# Nanobody steps on a dephospho-CoA kinase surface

## The surface being covered

The target was a bacterial dephospho-CoA kinase, the enzyme that completes coenzyme A synthesis. The binder was a nanobody, numbered sequentially along its chain. Every structure and every binding outcome here was computed from modelled complexes; none was measured.

Target sequence: MSLAGLTGGIASGKSTVASMLRELGCHIIDADKIAFDVVQQGEPAWERIVAFFGTGVLLENGQINRAVLGDSIFQDEMKRNVLNSIVHPEVYRVMAEQIDECSRSAPDSVVILDIPLLIETGMHETLPEVILVYVPQEVQIARLMERDKLSYQDALIRIGSQMPIEQKKRFSTIILDNSGSLEQTRKRVKEIYAQLLEKD

The nanobody covered a surface built mostly from two stretches of helix. One offered R22, E23 and L24, with G25 in the loop just after; the other offered K190, E191, Y193, A194 and L197, running into E198, K199 and D200. A separate loop added D108. The patch was therefore mixed: greasy spots at L24, A194 and L197, an aromatic ring at Y193, and charges of both signs around them.

Starting binder sequence: QVQLQESGGGLVQPGGSLRLSCAASGSSFSIVYMGWYRQDPGKGRELVALIFDDGDTEYAGSVKGRFTISRDNAKNTVYLEMSSLKPEDTAVYYCNAMLKLAEDKRERFWGQGTQVTVSS

The two are predicted to dock like this:
């Protein structure tokens, strides 16, 4: 089993690359989906959130009202730390379980951990390979303005909320340039996939 | 019921050539890629070459320029043309395929292996 992290920057096209890797037979473990799943009604994290924050953070259907919960922790570092201490262990547990399952059921597969803040959280240090889906900042700005209908200044603010993509290169083992055509990206994905297969 | 059947192995002198073939048979699949691995008894299994469904190829550095992978899509068959063979190319060669069995289901399959021996 070969294991790699997948990360990128705002509007770098990470989801497109993840889809291409899935089409080649990679097992994609999506950290955002796991985070969403572990706080669903009936899950241990859901019960602990309700126990600490009260039922006032719930929608009428019993799911977490993210806006209300967000407001509750916005100016309260202690509550934010409590929430993270409830949610993060469940995310890491589920991720580890999915990795273990892939190792048993598909021992010669390529497993991709799709983690948006891979480098910012330090998780990249535990991985043998880190793939950065890269575009220059000017491409990030152009794509973000078109995608989200933002002004240039608003796009700069959004991009500035994360580590600069050029800085992310220093923590990555594989750079996938996604500034060209879809065909060029697909060819690079096949090269990277073959490289990951060699390390089996 | 998917099966990969290799053929074309054998004994050859250094500098010689061989052509391996592998046919994928069965029902209810499409090919994502096919390729070859090799294994020397004292070493781990090594990727040799891949050919993707659109014809793109990838080669291990040790065989680049000497080996050529190709396919016949009508027969679901992949070929490995090996030239300028060296004693270090001696190994069991395994056909490998990534097959799409359903929209969200892909699985790797292996052949039984065919022996290639390069010796005088």
């Amino acid at each position: 089993m070969s294991l790699a992290g997948l990360t990128g920057g705002i509007a770098s096209g990470k989801s497109t690359v993840a889809s291409m890797l899935r089409e080649l037979g990679c097992h994609i473990i999506d950290a955002d989906k796991i985070a969403f799943d572990v706080v669903q009604q009936g899950e241990p994290a859901w019960e602990r959130i309700v126990a600490f924050f009260g039922t006032g953070v719930l929608l009428e259907n019993g799911q977490i009202n993210r806006a209300v919960l967000g407001d509750s922790i916005f100016q309260d570092e202690m509550k934010r730390n409590v929430l993270n201490s409830i949610v993060h262990p469940e995310v890491y547990r589920v991720m580890a379980e999915q990795i273990d399952e892939c190792s048993r059921s598909a021992p010669d597969s390529v497993v991709i951990l799709d983690i948006p803040l891979l480098i910012e959280t330090g998780m990249h240090e535990t991985l043998p390979e880190v793939i950065l889906v890269y575009v220059p900042q000017e491409v990030q700005i152009a794509r973000l303005m078109e995608r989200d209908k933002l002004s240039y200044q608003d796009a700069l603010i959004r991009i500035g909320s994360q580590m600069p993509i050029e800085q992310k290169k220093r923590f990555s083992t594989i750079i996938l340039d996604n500034s060209g055509s879809l065909e060029q990206t697909r060819k690079r994905v096949k090269e990277i996939y073959a490289q990951l297969l060699e390390k089996d | 019921q998917v099966q990969l059947q290799e053929s074309g192995g054998g004994l050859v002198q250094p500098g010689g050539s061989l052509r391996l073939s592998c046919a994928a048979s069965g029902s209810s699949f499409s090919i994502v890629y096919m390729g070859w691995y090799r294994q020397d008894p004292g070493k781990g299994r090594e990727l040799v070459a891949l050919i993707f469904d659109d014809g793109d190829t990838e080669y291990a550095g040790s065989v680049k320029g000497r080996f050529t992978i190709s396919r016949d899509n009508a027969k679901n068959t992949v070929y490995l043309e090996m030239s300028s063979l060296k004693p270090e190319d001696t190994a069991v060669y395994y056909c490998n395929a990534m097959l799409k069995l359903a929209e969200d289901k892909r699985e790797r399959f292996w052949g039984q292996g065919t022996q290639v021996t390069v010796s005088s």

In this first working design, binder D54 and D56 formed salt bridges with target K190. Binder R106 hydrogen-bonded to the backbone of target E23, and binder R108 reached target D108 and D200.

## CDR2 and CDR3, from K190 to D108

Step 1 tested D56R/M98Q/R108F. Here the three mutations together were predicted to lower binding by a large margin, so the working design was kept. Before, D56 held K190 through a salt bridge, M98 lay against G25, and R108 both touched target D108 and paired with D200. The model settled on no reliable placement for the variant, so its new contacts cannot be read. One likely problem was D56R, which put a positive charge where a negative one had faced K190.

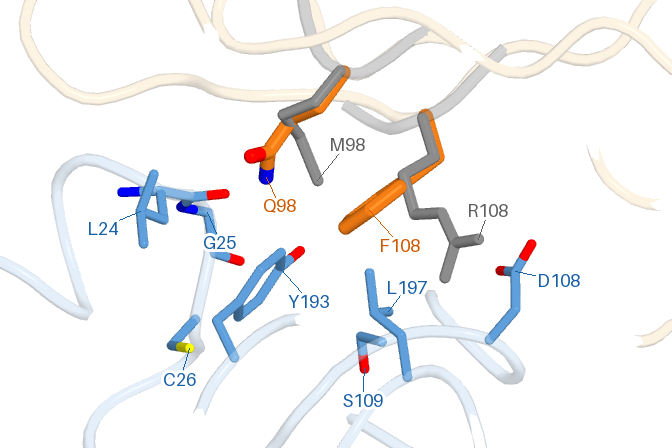
Close-up of R108F and M98Q laid onto the earlier design's pose, near target residues L24, G25, D108 and Y193, with the old side chain gray, the new one orange and the target blue. Dashes in these pictures mark polar contacts in a single prediction; only those that persist from model to model count as bonds in the text.

## The helix face around Y193, E191 and L24

Step 2 tested Y33W/E58I. The short version: likely better binding, by a plain margin, and the pair was carried forward. In CDR1, Y33 had touched and hydrogen-bonded to Y193. W33 kept both contacts, reached L197, and added a hydrogen bond to the backbone of L24. In CDR2, E58 had sat close to E191, a like charge; I58 lay against K190, E191 and A194 instead. Removing that repulsion probably helped, though the two mutations were not separated.

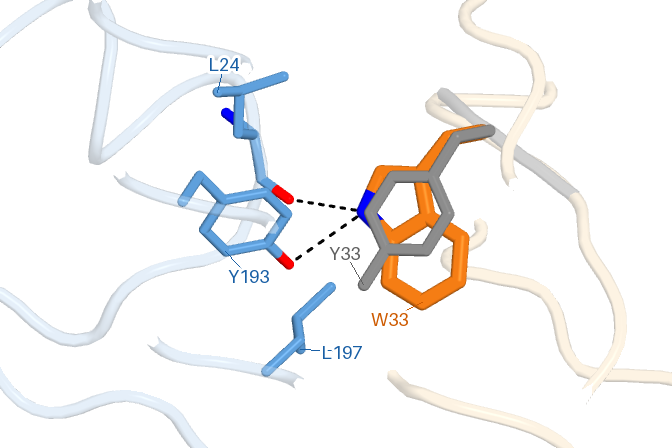
Close-up of Y33W beside target residues L24, Y193 and L197.

Step 3 tested V32R/L50H. Carrying both, the binder formed a predicted interaction with the target far weaker than that of the working design, which stayed in place. V32 had rested on L24. R32 instead paired with E23 through a salt bridge and a hydrogen bond to its backbone. In CDR2, L50 had been seated on A194, whereas H50 made only slight contact with A194 and L197. The loss of greasy contact may have outweighed the new charge pairing, but the contacts alone do not account for so large a drop.

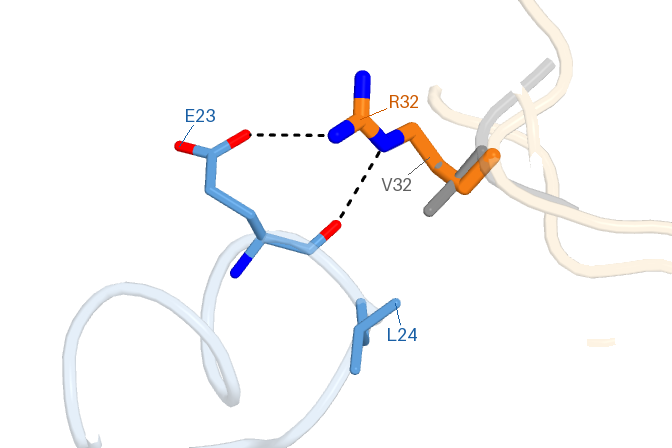
Close-up of V32R beside target residues E23 and L24.

## Binder positions 56, 33 and 108

Step 4 tested D56W/R108N. Predicted affinity, with the working design as reference, decreased sharply, and neither mutation was kept. D56 had been bridging to K190, and R108 had been bound to target D108 and D200. No trustworthy pose emerged for W56 or N108. Both replacements are uncharged, so neither could have formed the salt bridge its predecessor made, a plausible part of the loss.

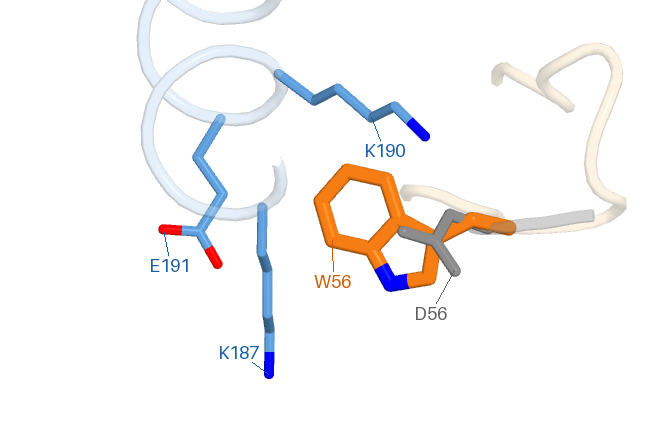
Close-up of D56W beside target residues K187, K190 and E191.

Step 5 tested W33R/R108P. This variant was predicted to lose a great deal of affinity, and the working design did not change. R33 still touched and hydrogen-bonded to Y193, but the contacts W33 had made with L24 and L197 were gone. P108 found no steady partner on the target, where R108 had engaged D108 and D200. Binder F52 picked up contact with Y193, evidently not enough to compensate. The likeliest reason is simply the contact lost at both positions.

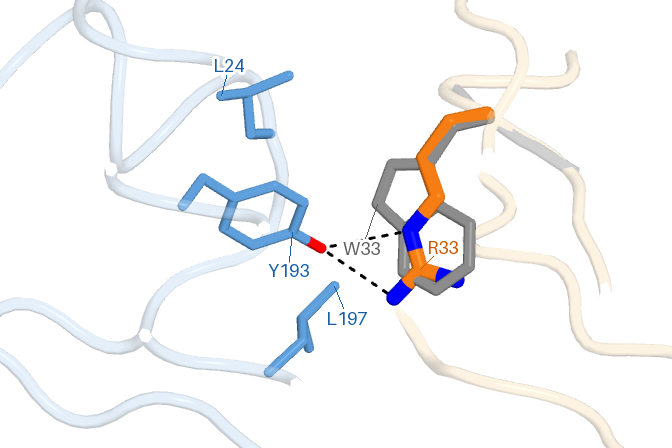
Close-up of W33R beside target residues L24, Y193 and L197.

Step 6 tested L50Q/D54E/R108L. With these three, the binder appeared, by prediction, to bind the target more tightly, a plain gain, and they joined the working design. Q50 stayed against A194 as L50 had, and E54 kept the salt bridge of D54 with K190. L108 still touched target D108 but gave up the bridge to D200.

Other contacts shifted too. Framework residue Y37 now hydrogen-bonded to the backbone of A194 and touched L197 and E198. In exchange, W33 lost its hydrogen bond to Y193, I58 its contact with A194, and W110 its hydrogen bond to target D108. The new Y37 contacts may explain the gain, but no single mutation can be credited with it.

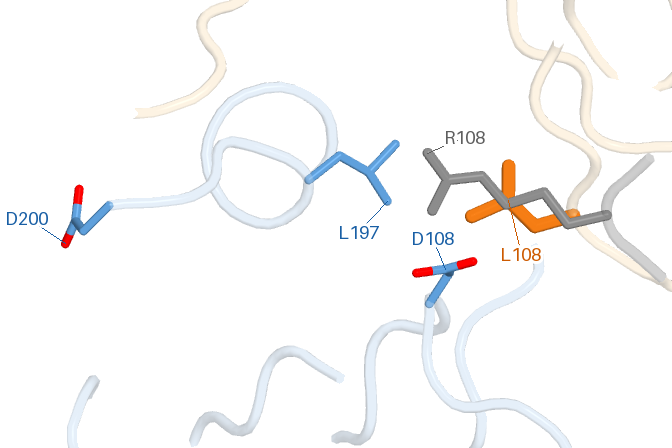
Close-up of R108L beside target residues D108, L197 and D200.

## CDR3 against E23, G25 and D108

Step 7 tested E54R/R106L/L108R. Here the trio was predicted to lower binding greatly, and the working design stood. E54 had been bridging to K190, R106 had covered E23 and G25 while hydrogen-bonding to the backbone of E23, and L108 had touched target D108. The variant's placement was too uncertain to show what replaced them. E54R set a positive charge toward K190, which probably repelled it. Arginine at 108 had been present in the starting design, so it was not unworkable in every context.

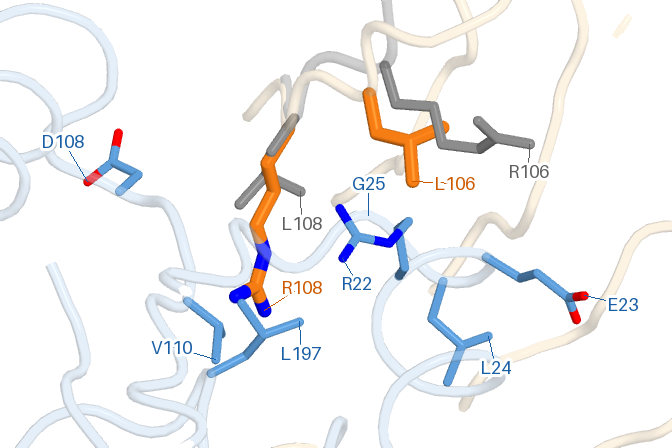
Close-up of R106L and L108R laid onto the earlier design's pose, near target residues E23, G25 and D108.

Step 8 tested M98F/L108W. The short version: likely much worse binding, with nothing carried forward. M98 had rested on G25 and L108 on target D108. Neither new aromatic ring could be placed with confidence. Both are bulkier than the side chains they replaced, so crowding is a reasonable guess, but only a guess.

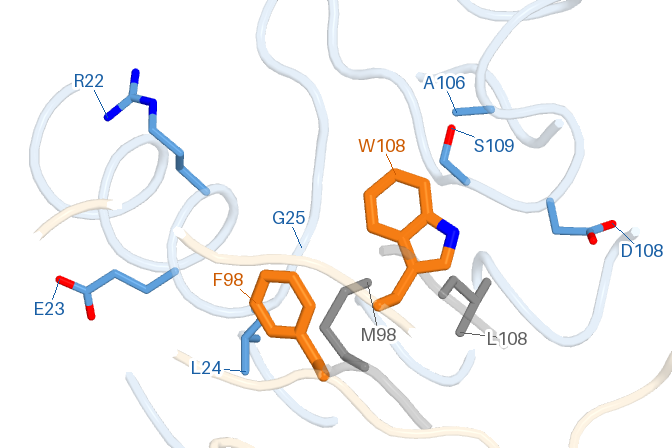
Close-up of M98F and L108W near target residues E23, G25 and D108.

## CDR1 and CDR2 along the second helix

Step 9 tested W33M/E54M. Carrying both methionines, the binder formed a predicted interaction far weaker than the working design's, which was retained. W33 had hydrogen-bonded to the backbone of L24 and covered Y193 and L197, while E54 had held K190. The model gave no dependable view of either methionine. Because methionine is uncharged, M54 could not have restored the salt bridge, and this probably contributed.

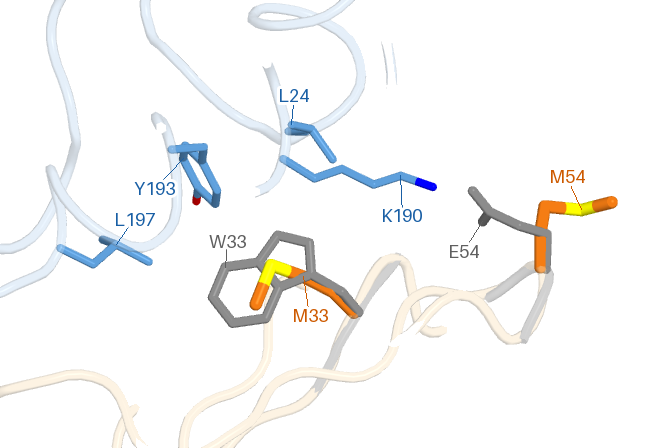
Close-up of W33M and E54M laid onto the earlier design's pose, near target residues L24, K190, Y193 and L197.

Step 10 tested D56E/I58L. Predicted affinity relative to the working design was maintained, and with no gain to bank, D56 and I58 stayed. E56 made the same salt bridge with K190 as D56, and L58 lay against E191 just as I58 had. Both swaps preserved charge or greasy character, which fits the flat result.

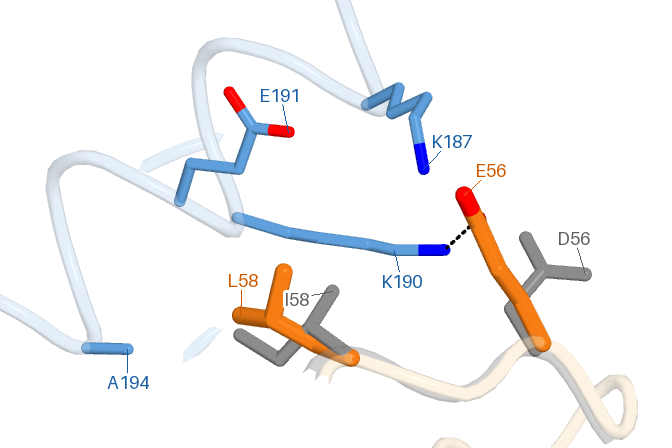
Close-up of I58L and D56E beside target residues K190, E191 and A194.

## N96, R106 and their neighbours

Step 11 tested N96F/R106F. The double variant was predicted to lose affinity heavily, and the working design held. N96 had only grazed L197, whereas R106 had gripped E23 and G25. The new phenylalanines had no reliable pose. Phenylalanine has neither charge nor a hydrogen-bonding side chain, so F106 could not have replaced the bond to the backbone of E23.

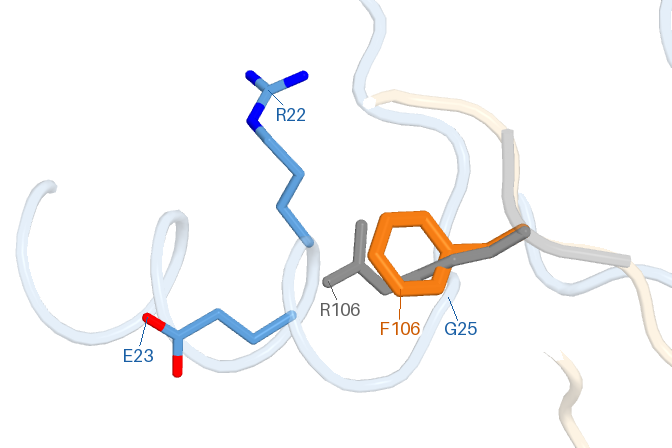
Close-up of R106F laid onto the earlier design's pose, near target residues R22, E23 and G25.

Step 12 tested F52M/E54Q/N96R. With these, the binder appeared in the model to bind the target much less tightly, and none was adopted. F52 had been lying against L24 and K190, E54 bridging to K190, and N96 just brushing L197. Their replacements could not be located with confidence. Q54 is close to glutamate in size but neutral, so losing the charge opposite K190 is a likely factor.

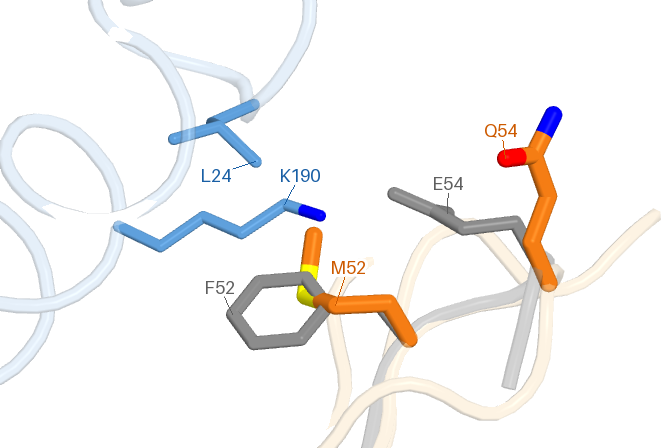
Close-up of F52M and E54Q laid onto the earlier design's pose, near target residues L24 and K190.

Step 13 tested W33Y/N96L/L108V. Here the combination was predicted to lower binding by a wide margin, leaving the working design unchanged. W33 had covered Y193 and L197 and bonded to the backbone of L24; L108 had touched target D108. No firm pose showed what the new residues did. Tyrosine and valine are smaller than the residues they replaced, so reduced coverage is possible.

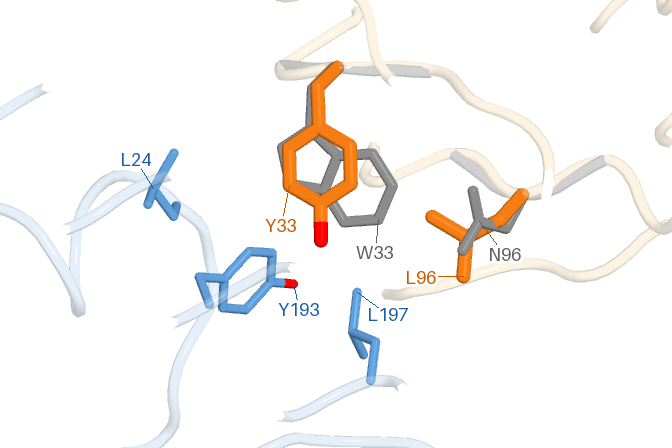
Close-up of W33Y and N96L laid onto the earlier design's pose, near target residues L24, Y193 and L197.

Step 14 tested F52W/I58K/R106P. The short version: likely far worse binding, and the working design remained. F52 had rested on L24 and K190, I58 on E191, and R106 on E23 and G25. The variant's contacts were unresolved. Proline lacks arginine's charge and hydrogen-bonding side chain, so the hold on E23 was probably lost.

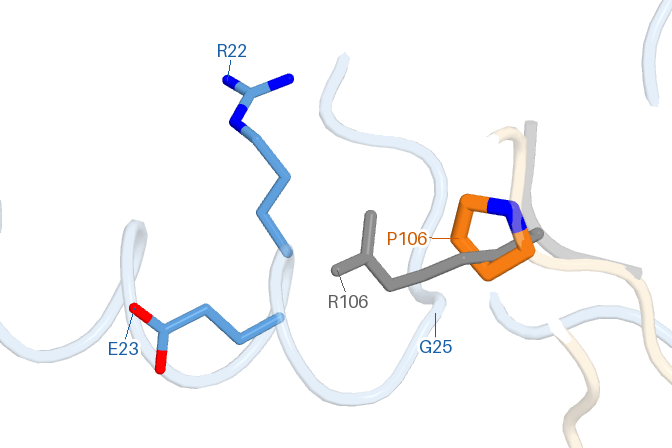
Close-up of R106P laid onto the earlier design's pose, near target residues R22, E23 and G25.

Step 15 tested E54Y/R106K. Carrying this pair, the binder formed a predicted interaction much weaker than that of the working design, which again was kept. E54 had paired with K190, and R106 had bonded to the backbone of E23. Neither Y54 nor K106 had a confident placement. K106 kept the positive charge, so charge loss at 54 is the simpler explanation, though the pair was never split.

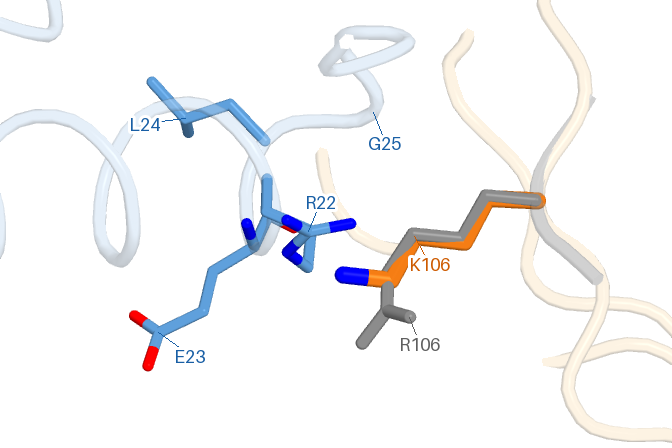
Close-up of R106K laid onto the earlier design's pose, near target residues E23, L24 and G25.

## The finished design

The best design was the one reached at step 6, carrying Y33W/E58I/L50Q/D54E/R108L. It was predicted to bind far better than the start, with a confident modelled interface.

Final binder sequence: QVQLQESGGGLVQPGGSLRLSCAASGSSFSIVWMGWYRQDPGKGRELVAQIFDEGDTIYAGSVKGRFTISRDNAKNTVYLEMSSLKPEDTAVYYCNAMLKLAEDKRELFWGQGTQVTVSS

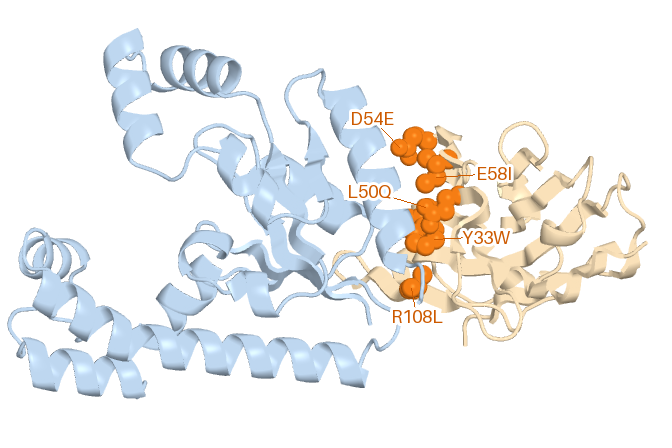
The whole final complex, with the target pale blue, the binder pale orange and the side chains that differ from the start as orange spheres.

## What this surface wants from a binder

Every step changed at least two positions, so these are leanings of the predictions, not isolated effects.

Opposite K190, they favor a negative side chain at binder positions 54 and 56. Aspartate and glutamate both kept the salt bridge, while every variant with a neutral or positive residue at either position fared far worse. Beside E191, position 58 suits a greasy residue such as isoleucine or leucine; avoid glutamate, which brings like charges together.

For L24, Y193 and L197, the predictions favor tryptophan at 33, with V32 and F52 alongside. Position 50 accepted glutamine against A194, but histidine appeared only in a losing pair.

In CDR3, keep R106 for E23 and G25: leucine, phenylalanine, proline and even lysine all came with large losses. M98 and N96 are also best left alone. Near target D108, position 108 worked as arginine and then as leucine, but valine, tryptophan and other replacements appeared only in losing combinations, so greasiness alone is no guarantee there.